Interviewer: A proline sits between a loop and a helix at this site on Peptidase E, and a nanobody is modelled against it.

The target sequence: MRLYLSSYRLGSHKDRVLELLQGGRRAAIIENALDYIPDEARRKYQATVYDPKGEFSNLGIAAESLDLKHYFGDPDGLETTLDKFDLVWVLGGNSFLLRRAMKQSGFDHVIARLLRDDAIVYGGFSAGAVVMAPTLKGIDLMDDPEQLAADYDPEIVWEGLGIVDFSIVPHYRSDHSERETAENAVRFFEQSAMPFRAISDGEVIVVKDGTITLLPISALSSQVSEN

The starting nanobody: QVQLQESGGGLVQAGGSLRLSCAASGRDIRISLMAWFRQTPGKEREFVAAIIMGEGITLYADSVKGRLTISRGNAKNTVSLQMNVLKPDDTAVYYCAAAASDRRRATLYWGQGTQVTVSS

Co-folded model of the target and the binder:
Amino acid sequence: MRLYLSSYRLGSHKDRVLELLQGGRRAAIIENALDYIPDEARRKYQATVYDPKGEFSNLGIAAESLDLKHYFGDPDGLETTLDKFDLVWVLGGNSFLLRRAMKQSGFDHVIARLLRDDAIVYGGFSAGAVVMAPTLKGIDLMDDPEQLAADYDPEIVWEGLGIVDFSIVPHYRSDHSERETAENAVRFFEQSAMPFRAISDGEVIVVKDGTITLLPISALSSQVSEN
Amino acid sequence: QVQLQESGGGLVQAGGSLRLSCAASGRDIRISLMAWFRQTPGKEREFVAAIIMGEGITLYADSVKGRLTISRGNAKNTVSLQMNVLKPDDTAVYYCAAAASDRRRATLYWGQGTQVTVSS
Repeated sequence: MRLYLSSYRLGSHKDRVLELLQGGRRAAIIENALDYIPDEARRKYQATVYDPKGEFSNLGIAAESLDLKHYFGDPDGLETTLDKFDLVWVLGGNSFLLRRAMKQSGFDHVIARLLRDDAIVYGGFSAGAVVMAPTLKGIDLMDDPEQLAADYDPEIVWEGLGIVDFSIVPHYRSDHSERETAENAVRFFEQSAMPFRAISDGEVIVVKDGTITLLPISALSSQVSEN
Repeated sequence: QVQLQESGGGLVQAGGSLRLSCAASGRDIRISLMAWFRQTPGKEREFVAAIIMGEGITLYADSVKGRLTISRGNAKNTVSLQMNVLKPDDTAVYYCAAAASDRRRATLYWGQGTQVTVSS
């Protein structure tokens, strides 16, 4: 099992993504956490706010968009498509919307099997990291659980993927609009005695060979992307 | 149901300024994004600007970047579009849009539009 769970984008540990890939060079970009954004605005978001394809290209990784909506009701088609990739990179946005997409496409079952077989690396940030927890309870203090998009099932999915046994609070004490709601989530987890890990922007949780490592903010990673 | 009310349109000379406003109303609504689109007769509706309401992230079409500014208003569920250095090509009906949800569905809602006319 190989996981790269970031607070914000790739964070400060881009070289560790390459190490996890072990020579793999193909990534699927999953953006369904942003499906509440209309298509025209979404294209502008990709062009001006965050370009993951460009970011991975700078690392020598060929990235393609993978829209889970195309696989709603078609988990076998999704499984066949995922066999082509060495990495999934799951974007931030609304965690509950993302979790619905994962259920409706069967991604939640397919990715769990692929990770157990060590067939793929799972990477994600913010919502993309959060959904790996056993439950999204407490994350409703940061994300609206009733957020929907066209063609989505309105039923709230509270169960996370359960790939890790703790909740993740991203943007903790960071220069981010969710800074205050992250504090609220941490207080909830502490008061509820729920296992959790809070991470600041730039930090990453890496899971490899049964070992869970928190990588604090590092300035060294900024030199990798300059060539 | 979400209702959107635009205001602030009108006639202005080239190089002038206008400020458009939009207010969304409705019971138990959750608005994740508000946006401006524009349309001239015989053309498809064109994206102008959007703001992601929770994060405050602003998005702009290339044709308006640096001249138009979207911001959240002081009142809940309001946005404005500050339009500076207006050109005759900015003449259009401007529509407010909101991505809103309730407990059962998500929908993109549209206002009735407000005319902006830029004379040379």

How do they meet?

Designer: That proline, P38, belongs to a largely nonpolar target patch with Y36, I37 and Y45, covered by the binder's CDR1 and CDR2 loops. CDR3 lies along an acidic target loop. Numbering runs sequentially along each chain. All structures and changes in binding here are computed, not measured.

Interviewer: What does G54K do in the first trial?

Designer: It is predicted to strengthen binding and joins the parent sequence, the best design so far. The CDR2 glycine only grazes target S177. Lysine forms salt bridges with target D143 and E178, rests against the latter, and hydrogen-bonds to the M142 backbone. Its positive tip probably suits this cluster of oxygens.

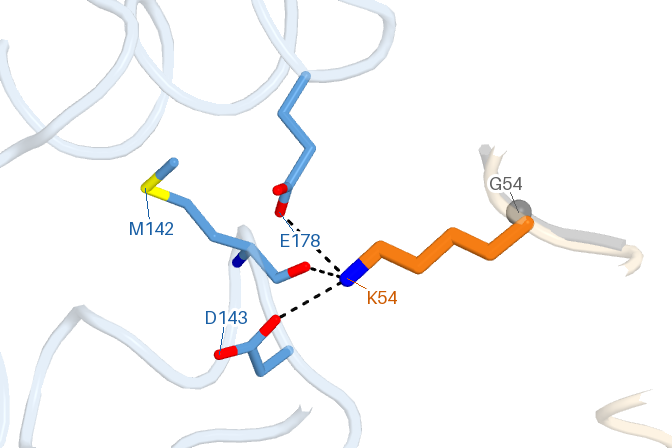
G54K near target M142, D143 and E178, with the old side chain gray, the new one orange and target residues blue. In every panel, a dashed line is a polar contact in that particular model; the text follows the consensus of the predictions, so the two can differ.

Interviewer: What about A99T+R104Q?

Designer: Predicted binding is essentially unchanged, so the parent sequence stays. In CDR3, threonine loosens alanine's contact with target P38, while either residue at 104 only skims target L148 and P154.

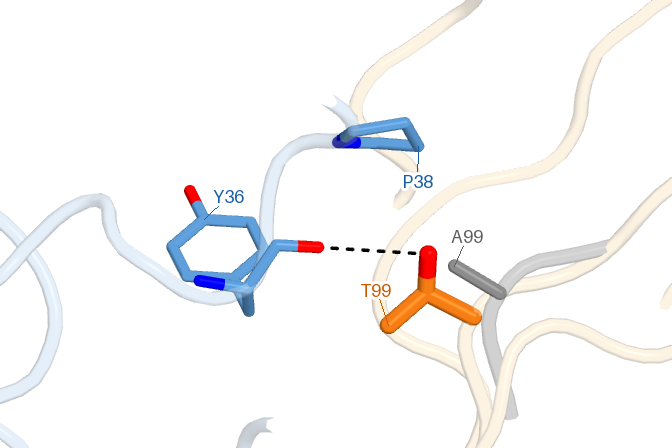
A99T beside target Y36 and P38.

Interviewer: And S32G+L33N?

Designer: The pair is predicted to weaken binding greatly. These CDR1 residues lie against the target, S32 on Y36 and L33 on I37 and P38. The variant cannot be placed reliably, so its contacts are unknown. A more flexible loop and a polar amide may fit this patch poorly.

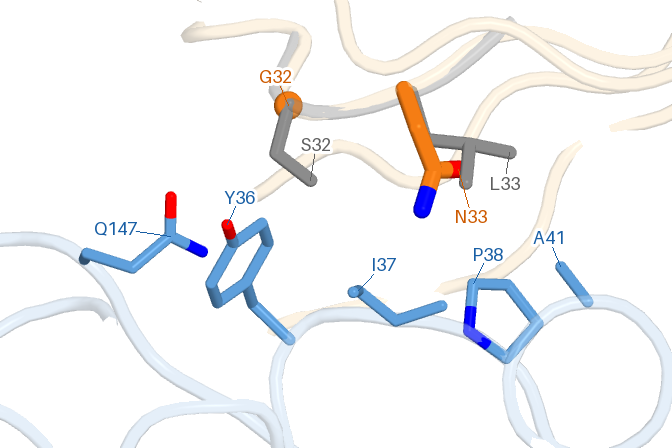
S32G+L33N overlaid on the parent pose, with target Y36, I37, P38, A41 and Q147.

Interviewer: How does L59N+R103I fare?

Designer: It is predicted to destabilize the complex severely, leaving no trustworthy pose. Framework L59 normally covers target A41, K44 and Y45, and CDR3's R103 pairs with target E146. Losing either the nonpolar cover or the charge could be responsible.

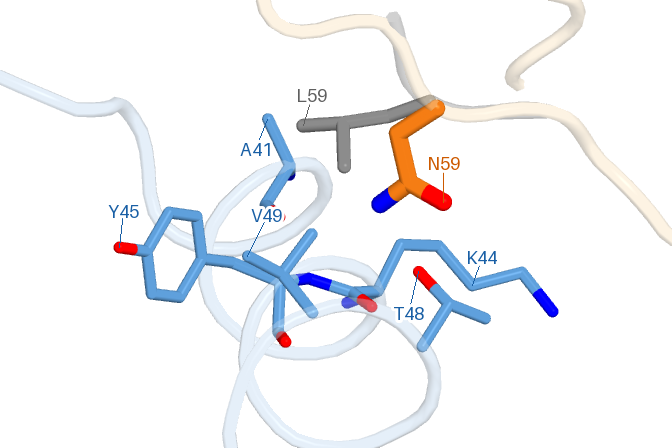
L59N overlaid on the parent pose, near target A41, K44 and Y45.

Interviewer: What happens with D102T?

Designer: Binding is predicted to stay about level, and the mutation is not kept. This CDR3 position goes from brushing target E146 and L148 to no lasting contact. Among other shifts, binder R103 loses its salt bridge to target E146 while binder S32 gains a hydrogen bond to target Q147, possibly an even trade.

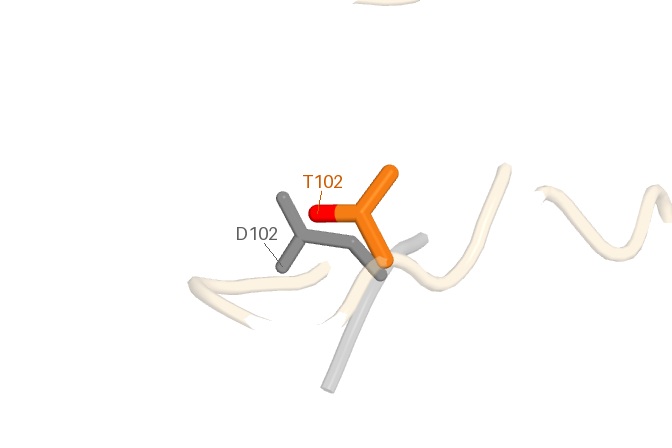
D102T, with no target residue close enough to draw.

Interviewer: And S32G+L33E+I52L+I57T?

Designer: Together they are predicted to weaken binding sharply. In the parent sequence, S32, L33 and I52 cover target Y36, I37, P38 and Y45, with I57 at the margin. No dependable pose emerges. Burying glutamate there could be costly, but the mutations cannot be separated.

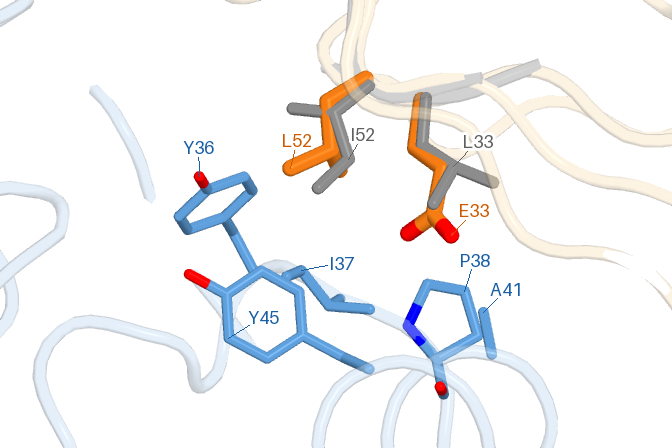
L33E+I52L overlaid on the parent pose, with target Y36, I37, P38, A41 and Y45.

Interviewer: What comes of L33F+K54G+R103Q+R104P?

Designer: This set is predicted to destabilize the complex greatly. Phenylalanine keeps target P38 but trades I37 for A41. Glycine gives up the salt bridges to target D143 and E178, and glutamine the one to E146. New hydrogen bonds, including one between the backbones of binder P104 and target A150, apparently cannot compensate.

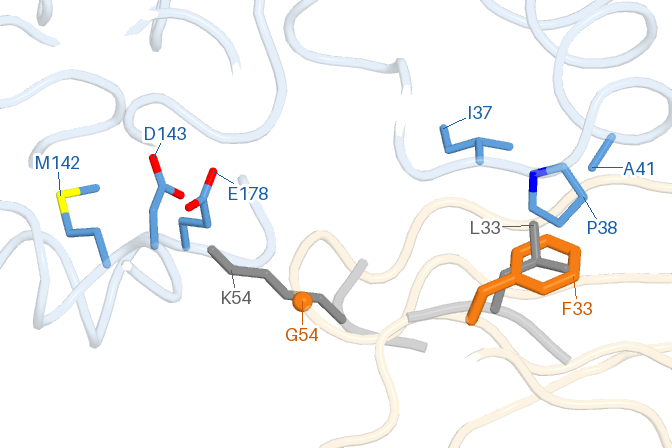
L33F+K54G with target I37, P38, A41, M142, D143 and E178.

Interviewer: How about A99V+R105S?

Designer: The pair is predicted to stabilize the complex, and both enter the parent sequence. Valine still sits on target P38, and position 105 still only grazes target L148. Binder S32 and S101 gain hydrogen bonds to target Q147 and D144, respectively. Valine may fit the proline more snugly, though neither mutation is tested alone.

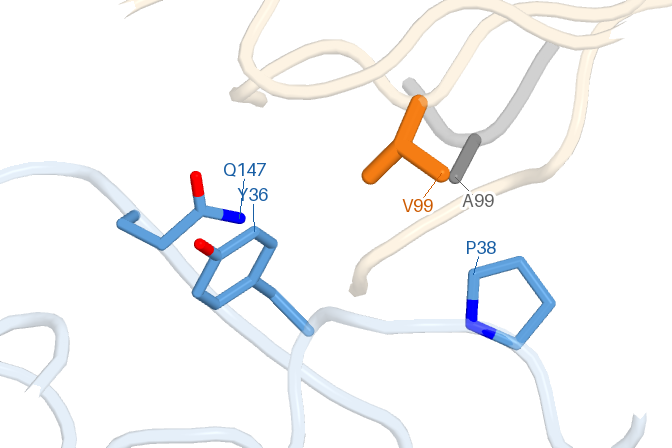
A99V beside target Y36, P38 and Q147.

Interviewer: And R30S+S32Q+L33M+I52F?

Designer: They are predicted to weaken binding drastically, with no reliable placement of the binder. Replacing R30 removes the charge that pairs with target D144 and E146. The other mutations put longer or bulkier side chains where the binder meets target Y36, I37, P38 and Y45, which may crowd that patch.

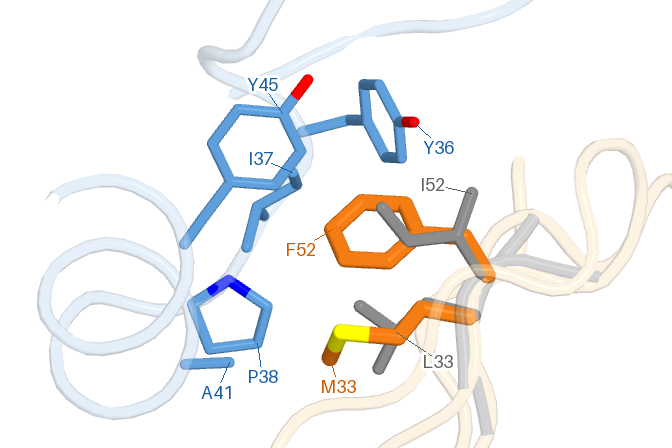
L33M+I52F overlaid on the parent pose, with target Y36, I37, P38, A41 and Y45.

Interviewer: What does S101N+D102T+S105K+A106T do?

Designer: This CDR3 set is predicted to strengthen binding, and all four carry forward. Asparagine keeps serine's hydrogen bond to target D144 and adds one to Q147. Where alanine touched target A149, threonine leans on L148 and hydrogen-bonds to its backbone. Positions 102 and 105 remain peripheral, while binder R104 gains a backbone hydrogen bond to target E146 and contact with P154. Together these plausibly fasten CDR3 along the target loop.

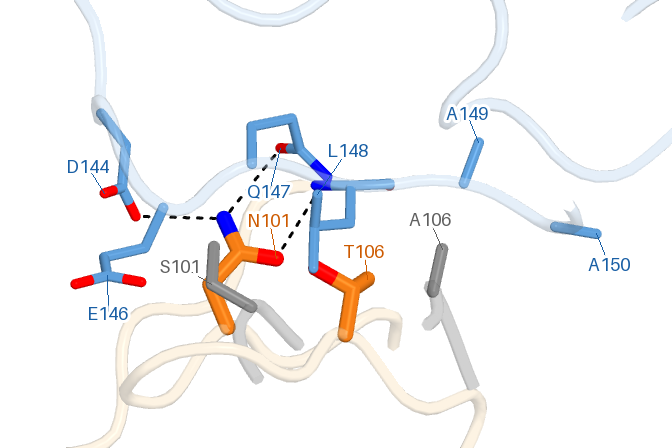
S101N+A106T with target D144, E146, Q147, L148, A149 and A150.

Interviewer: And K54R?

Designer: That mutation is predicted to weaken binding greatly. Arginine retains the salt bridges to target D143 and E178 and the hydrogen bond to M142, but loses the backbone hydrogen bond to S177 and the close fit against E178. Binder R104 also loses its bond to target E146. Charge alone seems insufficient, and arginine's broader tip may shift the fit.

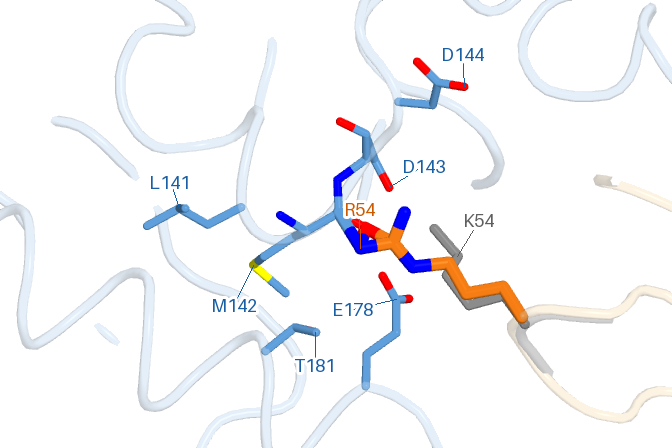
K54R among target M142, D143, D144 and E178.

Interviewer: What about S32N?

Designer: It is predicted to destabilize the complex markedly. Both residues lie against target Y36 and hydrogen-bond to Q147, so the contacts do not explain the loss.

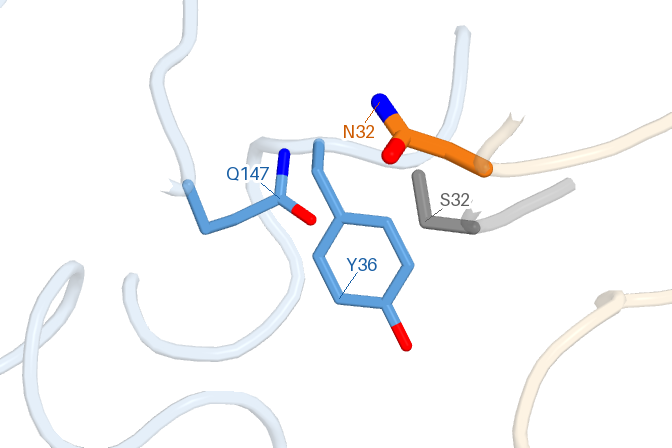
S32N beside target Y36 and Q147.

Interviewer: How does S32R+I52Y+L59F+T102K turn out?

Designer: The combination is predicted to weaken binding severely, and its pose is uncertain. It enlarges binder S32 beside target Y36, I52 against target I37 and Y45, and L59 on the target helix, whereas T102 has little contact to lose. Crowding is a plausible cause.

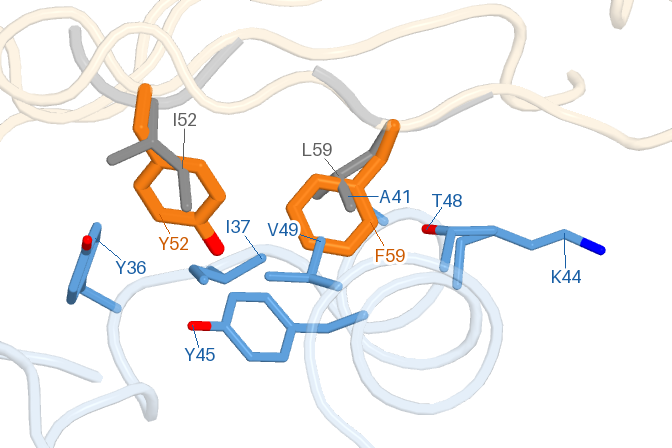
I52Y+L59F overlaid on the parent pose, near target I37, A41, K44 and Y45.

Interviewer: And K105F+T106W?

Designer: These are predicted to destabilize the complex. Phenylalanine, like lysine, hardly reaches target L148. Tryptophan spreads over target L148, A149 and A150 but forfeits threonine's hydrogen bond, and binder R104 loses its bond to target E146. Extra surface apparently does not replace those polar links.

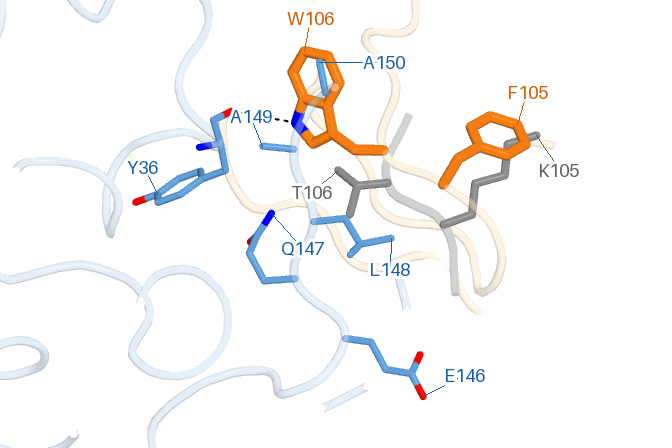
K105F+T106W near target E146, L148, A149 and A150.

Interviewer: What does R104L do?

Designer: It is predicted to weaken binding. In this parent sequence, arginine forms a salt bridge with target E155, rests on P154 and makes a backbone hydrogen bond to E146. Leucine merely brushes L148 and P154. The earlier trial containing R104Q was probably neutral because arginine was not yet engaged.

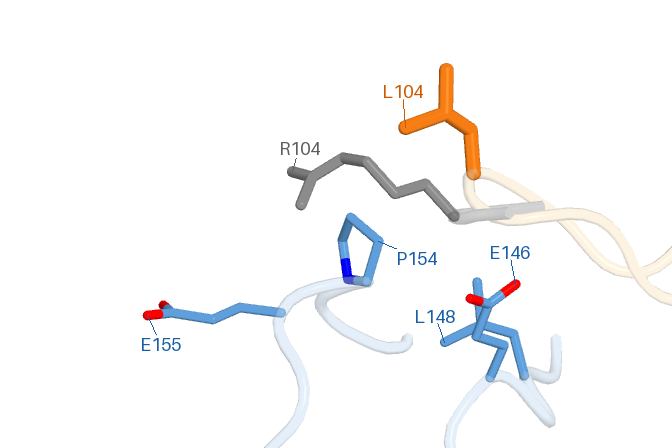
R104L with target E146, L148, P154 and E155.

Interviewer: Which design is best overall?

Designer: The one carrying G54K+A99V+S101N+D102T+R105K+A106T. Relative to the start, these mutations are predicted to strengthen binding greatly, and the interface is modelled with confidence.

Its sequence: QVQLQESGGGLVQAGGSLRLSCAASGRDIRISLMAWFRQTPGKEREFVAAIIMKEGITLYADSVKGRLTISRGNAKNTVSLQMNVLKPDDTAVYYCAAVANTRRKTTLYWGQGTQVTVSS

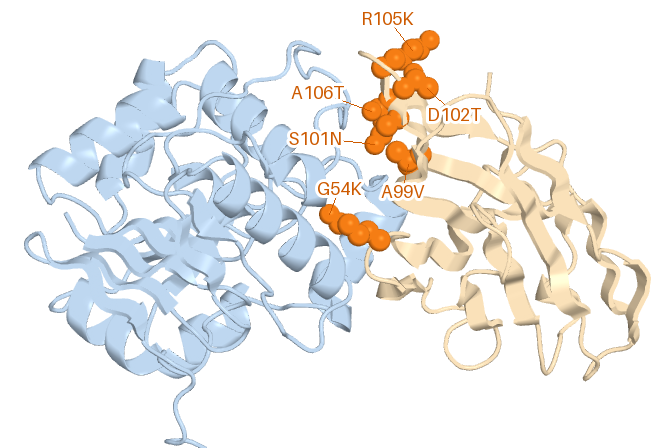
The final complex, with the target pale blue, the binder pale orange and side chains that differ from the start as orange spheres.

Interviewer: What does this target want from a binder?

Designer: Over the target's P38 patch and adjoining helix, the predictions favor aliphatic binder residues, L33, I52, L59 and V99, with a small serine at 32. Toward the acidic loops, they favor lysine specifically at binder position 54 and arginine at 104, with R30 supplying another salt bridge. Short hydrogen-bonding side chains appear to suit binder positions 101 and 106. Of these preferences, only those at 32, 54 and 104 rest on single mutations.

The predictions argue against combinations that add polarity or aromatic bulk over the nonpolar patch, and against trading CDR3 hydrogen bonds for larger rings. They also disfavor even seemingly mild substitutions at 32 and 54.